The target was UPF0434 protein HOK13_06860 from Puniceispirillum.

Target sequence: MAKKTRMNRVTDMMNDDVTDGVTDDVANGGKTMIDPTLLDVLVCPIARCPLVYNAEKNELISVQARKAYPVRDGVPIMLIEEARDLDDNDVPS

Starting binder sequence: MSEDEEDIEKLREILKRLRERPDRDAYQYFSTILEAMLRLIENRKVSASLVRFLKTTISEVKRRNKEDSREVLEDFKEAIKIFERIVRRNQ

This is the structural model for those sequences.
């Protein structure tokens, strides 16, 4: 009984480091992807432009605002404080 | 007549309040999310997983708990309750 709960505790203990994407690996190729239905209706909070999903980094790209917003557990974290500034490698050609 | 139309109007009123502070990161974020929710309602693409998603967005902002987020969290919690009611009526 406690040993099965201990198994869950080990998972909790690993979450401090392992949540960097390991749970995403288990689901389907290692990422919890954003719902496409949600993606279709989301806009950049800064530029109010469509967003481009980067599945490799699990980010939403706003080319117009030059920001990449992280997606965590399928949730777009479109806070400017959390956004990464784009560089040349982020804009697909 | 419909309860959905009344609930949509309440969501639009909340959206107006969120838009009063467009220079605040949390207000801008949640107004963007609420706009998306209204579009999903109009397109009849609501689901229980979207309610779960919305509750997670609250947790993310609450974890950061800056002084400019307290009021927006109350407004957005009200929006989630209304959205959840709509989802229940539409399955």

All structures and binding outcomes here were computed, and none was measured.

The first design combined D25R and Y29F in binder helix 2. D25 had hydrogen-bonded to the backbone of target I80 and E81, and Y29 to that of P76. The modeled pair appeared to impair binding. R25 only grazed the target, while F29 kept its contacts with target M78 and L79 but lacked the bonding hydroxyl. The lost hydrogen bonds probably explained the decline.

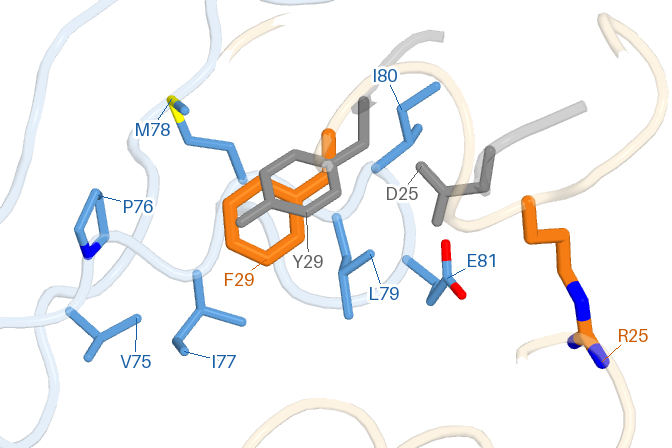
D25R and Y29F beside target P76 and M78 to E81, with old side chains gray, new ones orange and target residues blue. In every panel, a dashed line is a polar contact in that particular model; some don't hold up in repeat predictions, and the text doesn't count them.

L40F enlarged a helix 2 leucine that lay against target T37 and V41. Bearing this substitution, the binder was predicted to bind much less strongly. No reliable pose emerged, suggesting that the site could not accommodate a rigid ring.

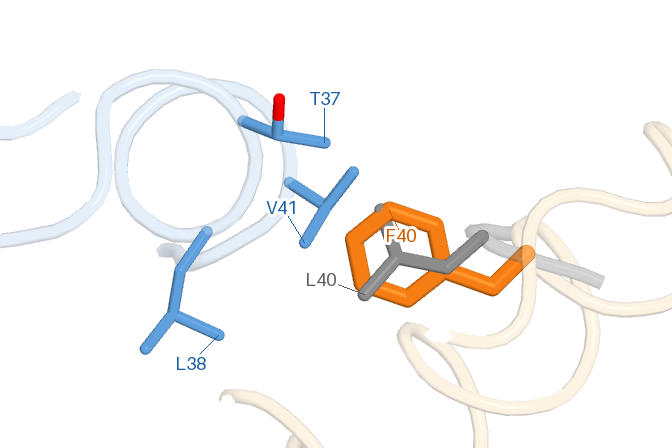
L40F beside target T37, L38 and V41.

Next came Q28R, Y29S and R64L. Q28 had bonded to the backbone of target P45, Y29 had covered target M78 and L79, and R64, in helix 3, had paired with target E82 near the like-charged R72. Per the model, binding moved upward, and this became the working design. The pose shifted: R28 bonded to the backbone of target I46, S29 took over from D25 in bonding to that of I80, and binder T32, I33 and S49 gained contacts. A smaller residue 29 may have let the helix settle differently, though no substitution could be credited alone.

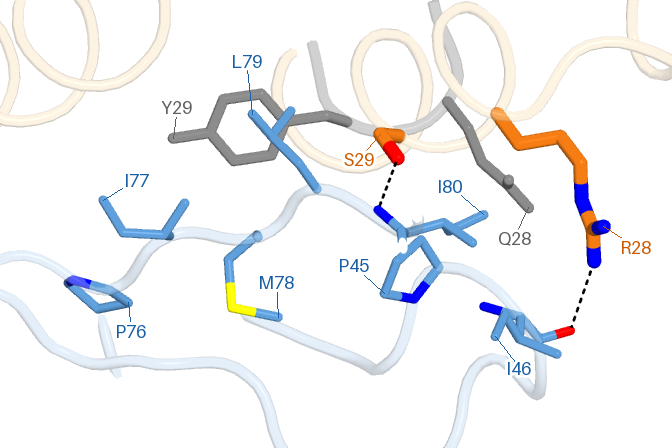
Q28R and Y29S near target P45, I46, L79 and I80.

R28F, S29D and L50Q replaced those two new backbone partners and a helix 3 leucine touching target L38. Together they likely made the binder far looser than the working design. The model could not place it with confidence. Losing arginine's hydrogen bond or leucine's nonpolar contact were plausible causes, but could not be separated.

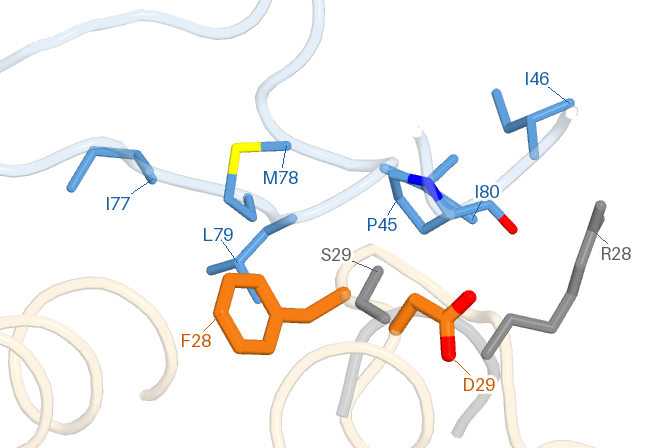
R28F and S29D, laid onto the earlier pose, near target P45, I46, L79 and I80.

R28I and F30A altered the arginine bonded to target I46 and a helix 2 ring resting on target L79. Swapped into the working design, they sharply impaired predicted binding. In a shifted pose, I28 touched target P45 and I80 without a hydrogen bond, and A30 made no lasting contact. Both losses probably mattered.

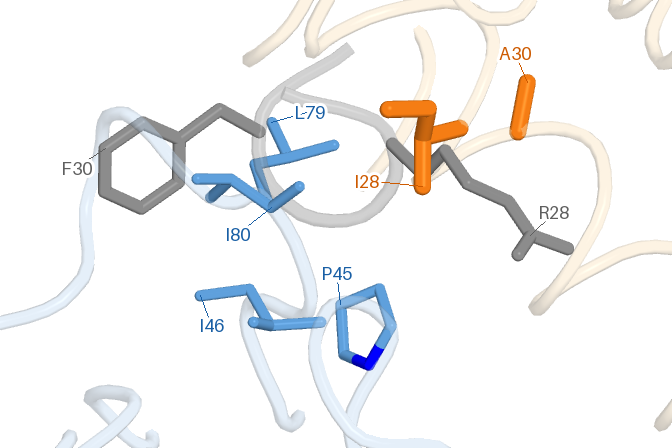
R28I and F30A near target P45, I46, L79 and I80.

The next design carried T57S, E60R and E74R. In helix 3, T57 had touched target L79 and E60 had formed a salt bridge with target R72; E74, in helix 4, had no steady partner. The modeled combination appeared to weaken binding. R60 paired with target E82 but faced the positive R72, and S57 scarcely reached L79. The new salt bridge evidently did not repay the losses.

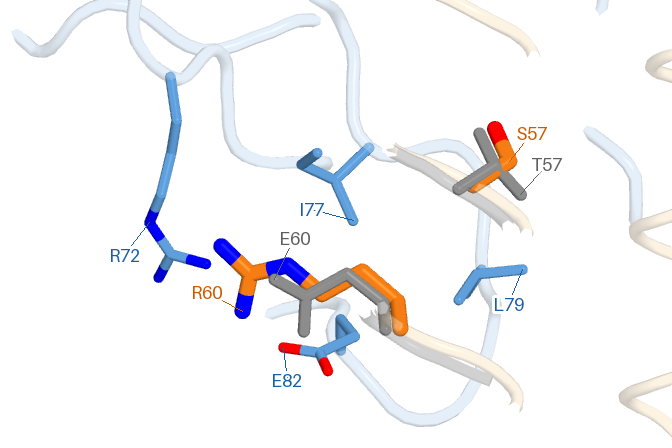
E60R and T57S near target R72, I77, L79 and E82, with the old binder laid onto the new pose.

E35K reversed a helix 2 charge paired with target R48, while F53Y added a hydroxyl to a helix 3 ring lying among target L38, V75, P76 and M78. With both, the binder was expected to bind far less strongly. The pose moved, K35 faced a like charge, and Y53 retained only L38. Repulsion and a polar group in a greasy site were both plausible causes.

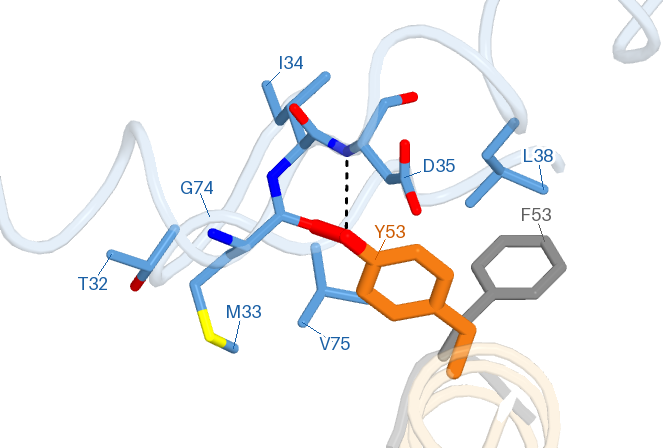
F53Y near target D35, L38 and V75.

R39S and F53L shortened a helix 2 arginine that brushed target V41 and replaced the same central ring. Computed binding moved neither clearly up nor down, and the working design stayed. In a shifted pose, S39 touched V41 and L53 kept target L38 and V75. Leucine apparently supplied enough nonpolar surface in this combination.

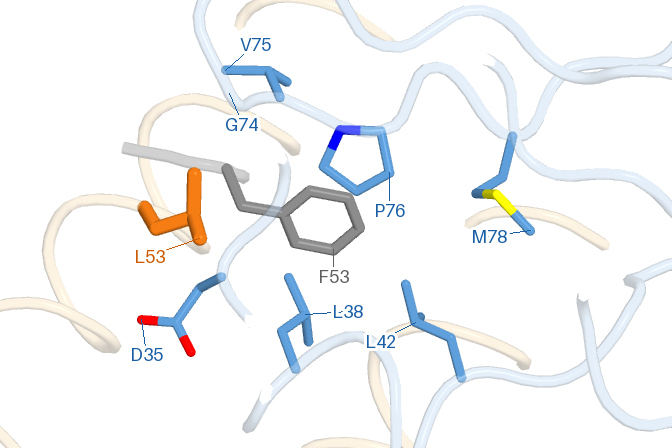
F53L among target L38, L42, V75, P76 and M78.

D25T, L50D and K66M followed. D25 had sat by target I80 and E81, L50 against target L38, and K66 in a loop with no regular contact. The set likely made a much looser binder. T25 and M66 both reached target E81, but D50 gave up L38 and approached the negative target D35. That mismatch may have outweighed the gains.

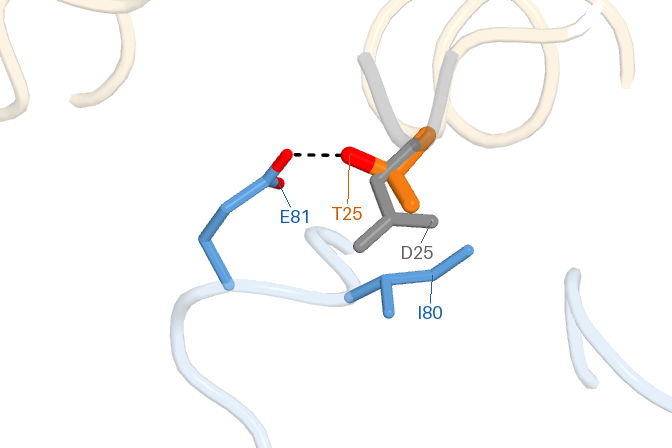
D25T beside target I80 and E81.

T57S was then made alone, removing a methyl group from the threonine against target L79. In the working design, it greatly impaired predicted binding. S57 lost that contact, and binder R28 lost its bond to target I46. The methyl probably helped seat the helix, although the contacts did not explain why the earlier combination containing T57S suffered less.

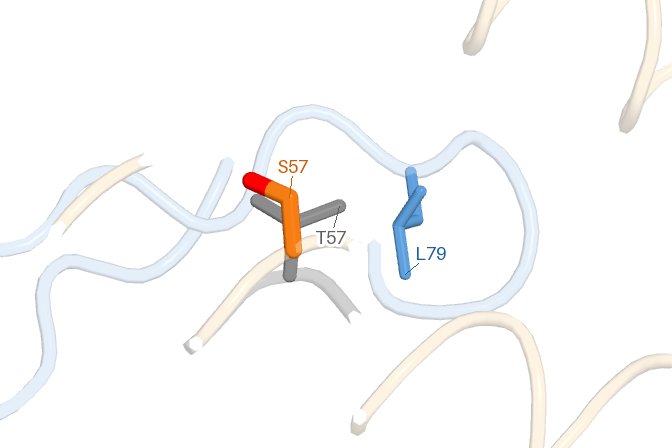
T57S beside target L79.

V61A trimmed another helix 3 residue touching target L79. The modeled substitution appeared to enhance binding and was carried forward in the working design. A61 only skimmed L79, and no new contact accounted for the gain. Valine may have been slightly crowded, or alanine may have suited the helix better.

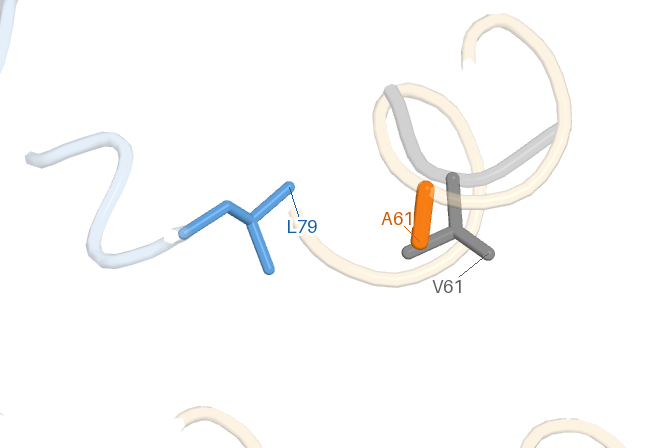
V61A beside target L79.

S29P replaced the serine that touched target L79 and bonded to the backbone of I80. Bearing proline, the binder was predicted to bind much less strongly. It had no dependable pose. Proline cannot donate a hydrogen bond and tends to distort helices, and either could have been responsible.

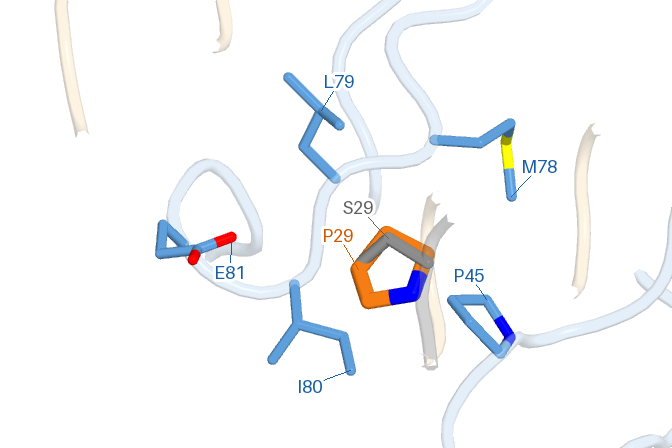
S29P, laid onto the earlier pose, near target P45, L79 and I80.

T32S, R52K and F53L came together. T32, in helix 2, had touched target V43 and P45, R52 in helix 3 had no steady partner, and F53 filled the patch around target V75. Per the model, binding moved steeply downward. S32 and K52 bonded to the backbone of target V43 and D73, respectively, but L53 lost target L38 and M78, and binder R28 and F30 lost contacts too. Since F53L had been tolerated before, suspicion fell on T32S or the combination.

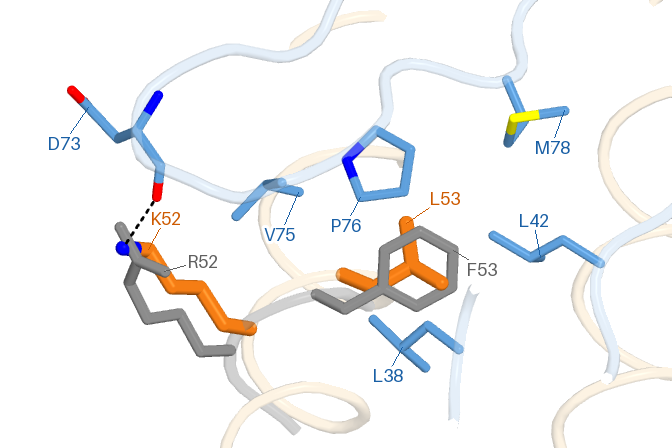
F53L and R52K near target L38, D73, V75, P76 and M78.

R28F and L64E replaced the arginine bonded to target I46 and a leucine against target E82. The pair likely made the binder far looser. No convincing complex was found. Glutamate could have been repelled by E82, and every design replacing R28 had now fared badly, though always alongside other substitutions.

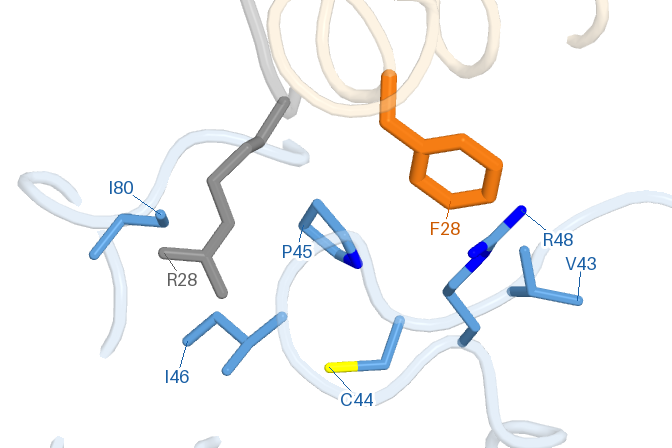
R28F near target P45, I46, R48 and I80.

D25L, I33V and E60T changed residues that met target I80 and E81, M78, and R72, respectively. Introduced into the working design, they impaired predicted binding. L25 kept I80, V33 hardly reached M78, and T60 touched target L79 and E82 with no salt bridge. Losing the charge pair and thinning the methionine contact were the likeliest costs.

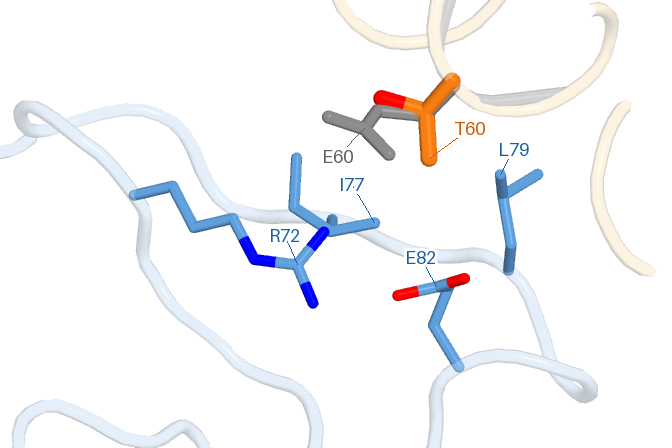
E60T near target R72, I77, L79 and E82, with the old binder laid onto the new pose.

F30Y added a hydroxyl to the ring on target L79. In the model, it appeared to weaken binding. Y30 still touched L79, as binder L64 now did, but binder T57 no longer reached it. The hydroxyl may have disturbed the fit around that leucine.

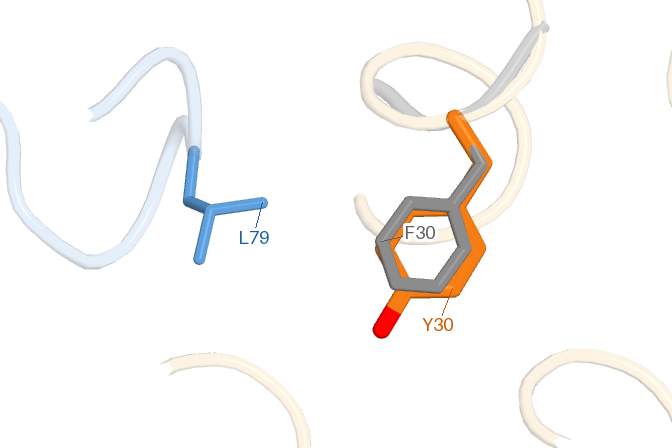
F30Y beside target L79, with the old binder laid onto the new pose.

A26L and L50H replaced a helix 2 alanine at the edge of target E81 and the leucine on target L38. With these substitutions, the binder was predicted to bind more strongly, and it became the working design. H50 kept L38 and added hydrogen bonds to target D35 and T37, while L26 only brushed target L79. Histidine's mix of flat surface and polar atoms was the likelier source of the gain, though it was not tested alone.

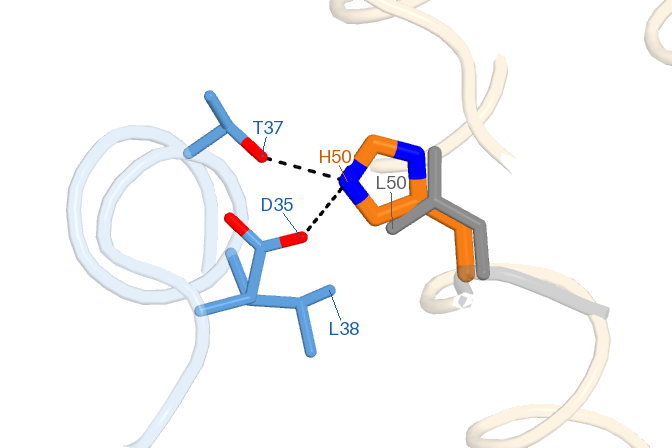
L50H beside target D35, T37 and L38.

L40R and H50F changed the leucine against target T37 and V41 and the newly bonded histidine. Computed binding moved far downward. The binder's position became uncertain. Arginine put a bulky charge where phenylalanine had already been poorly tolerated, and F50 could not reproduce histidine's hydrogen bonds, so either may have contributed.

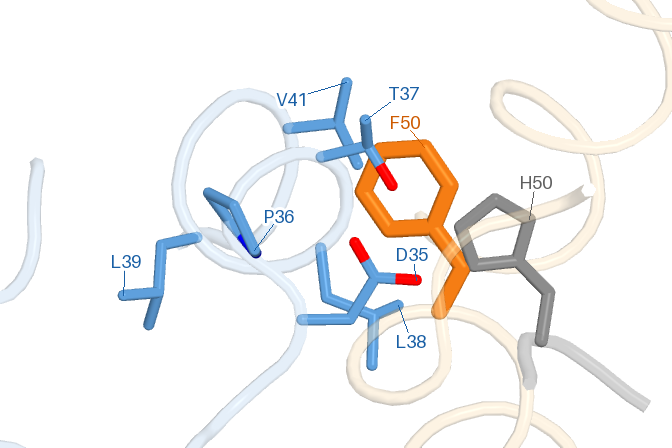
H50F, laid onto the earlier pose, near target D35, T37 and L38.

S29D, S49T and R52K altered the serines bonded to target I80 and D35 and an arginine skirting target D73 and V75. They likely left the binder neither tighter nor looser, and were not kept. D29 preserved the I80 bond, T49 touched D35 without bonding, and K52 stayed peripheral. This suggested that S29D had not by itself caused the earlier collapse with R28F and L50Q.

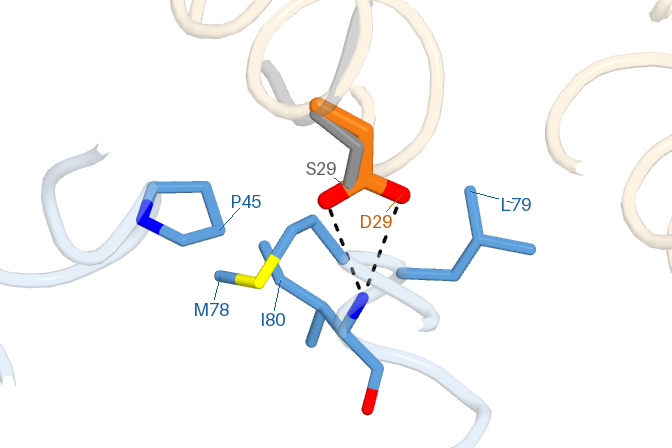
S29D near target M78, L79 and I80.

The best design overall carried A26L, Q28R, Y29S, L50H, V61A and R64L. It had a confidently modeled interface and was predicted to bind far better than the start.

Final binder sequence: MSEDEEDIEKLREILKRLRERPDRDLYRSFSTILEAMLRLIENRKVSASHVRFLKTTISEAKRLNKEDSREVLEDFKEAIKIFERIVRRNQ

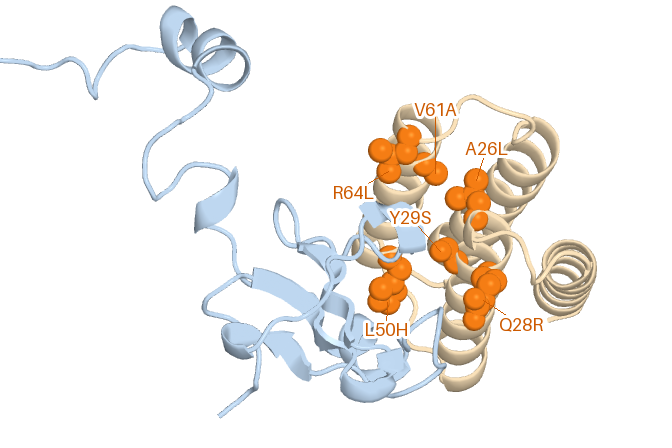
The final complex, with the target pale blue, the binder pale orange and side chains differing from the start as orange spheres.

The predictions favored a closely fitted nonpolar face on binder helices 2 and 3. Target L79 was best served by F30, T57 and a small A61, and target T37 and V41 by L40. The patch around target L38, V75 and M78 suited F53, with leucine tolerated in one combination, while the best design kept T32 and I33 against target V43, P45 and M78.

Around that face, the predictions favored specific polar partners: R28 for the backbone of target I46, serine or aspartate at binder position 29 for that of I80, H50 for target D35 and T37, and glutamates at binder positions 35 and 60 for target R48 and R72. The clearest substitutions to avoid, each tested alone, were L40F, S29P, T57S and, less severely, F30Y. Evidence from combinations also argued against replacing R28, reversing either glutamate's charge, or placing acids at binder positions 50 and 64, near target D35 and E82.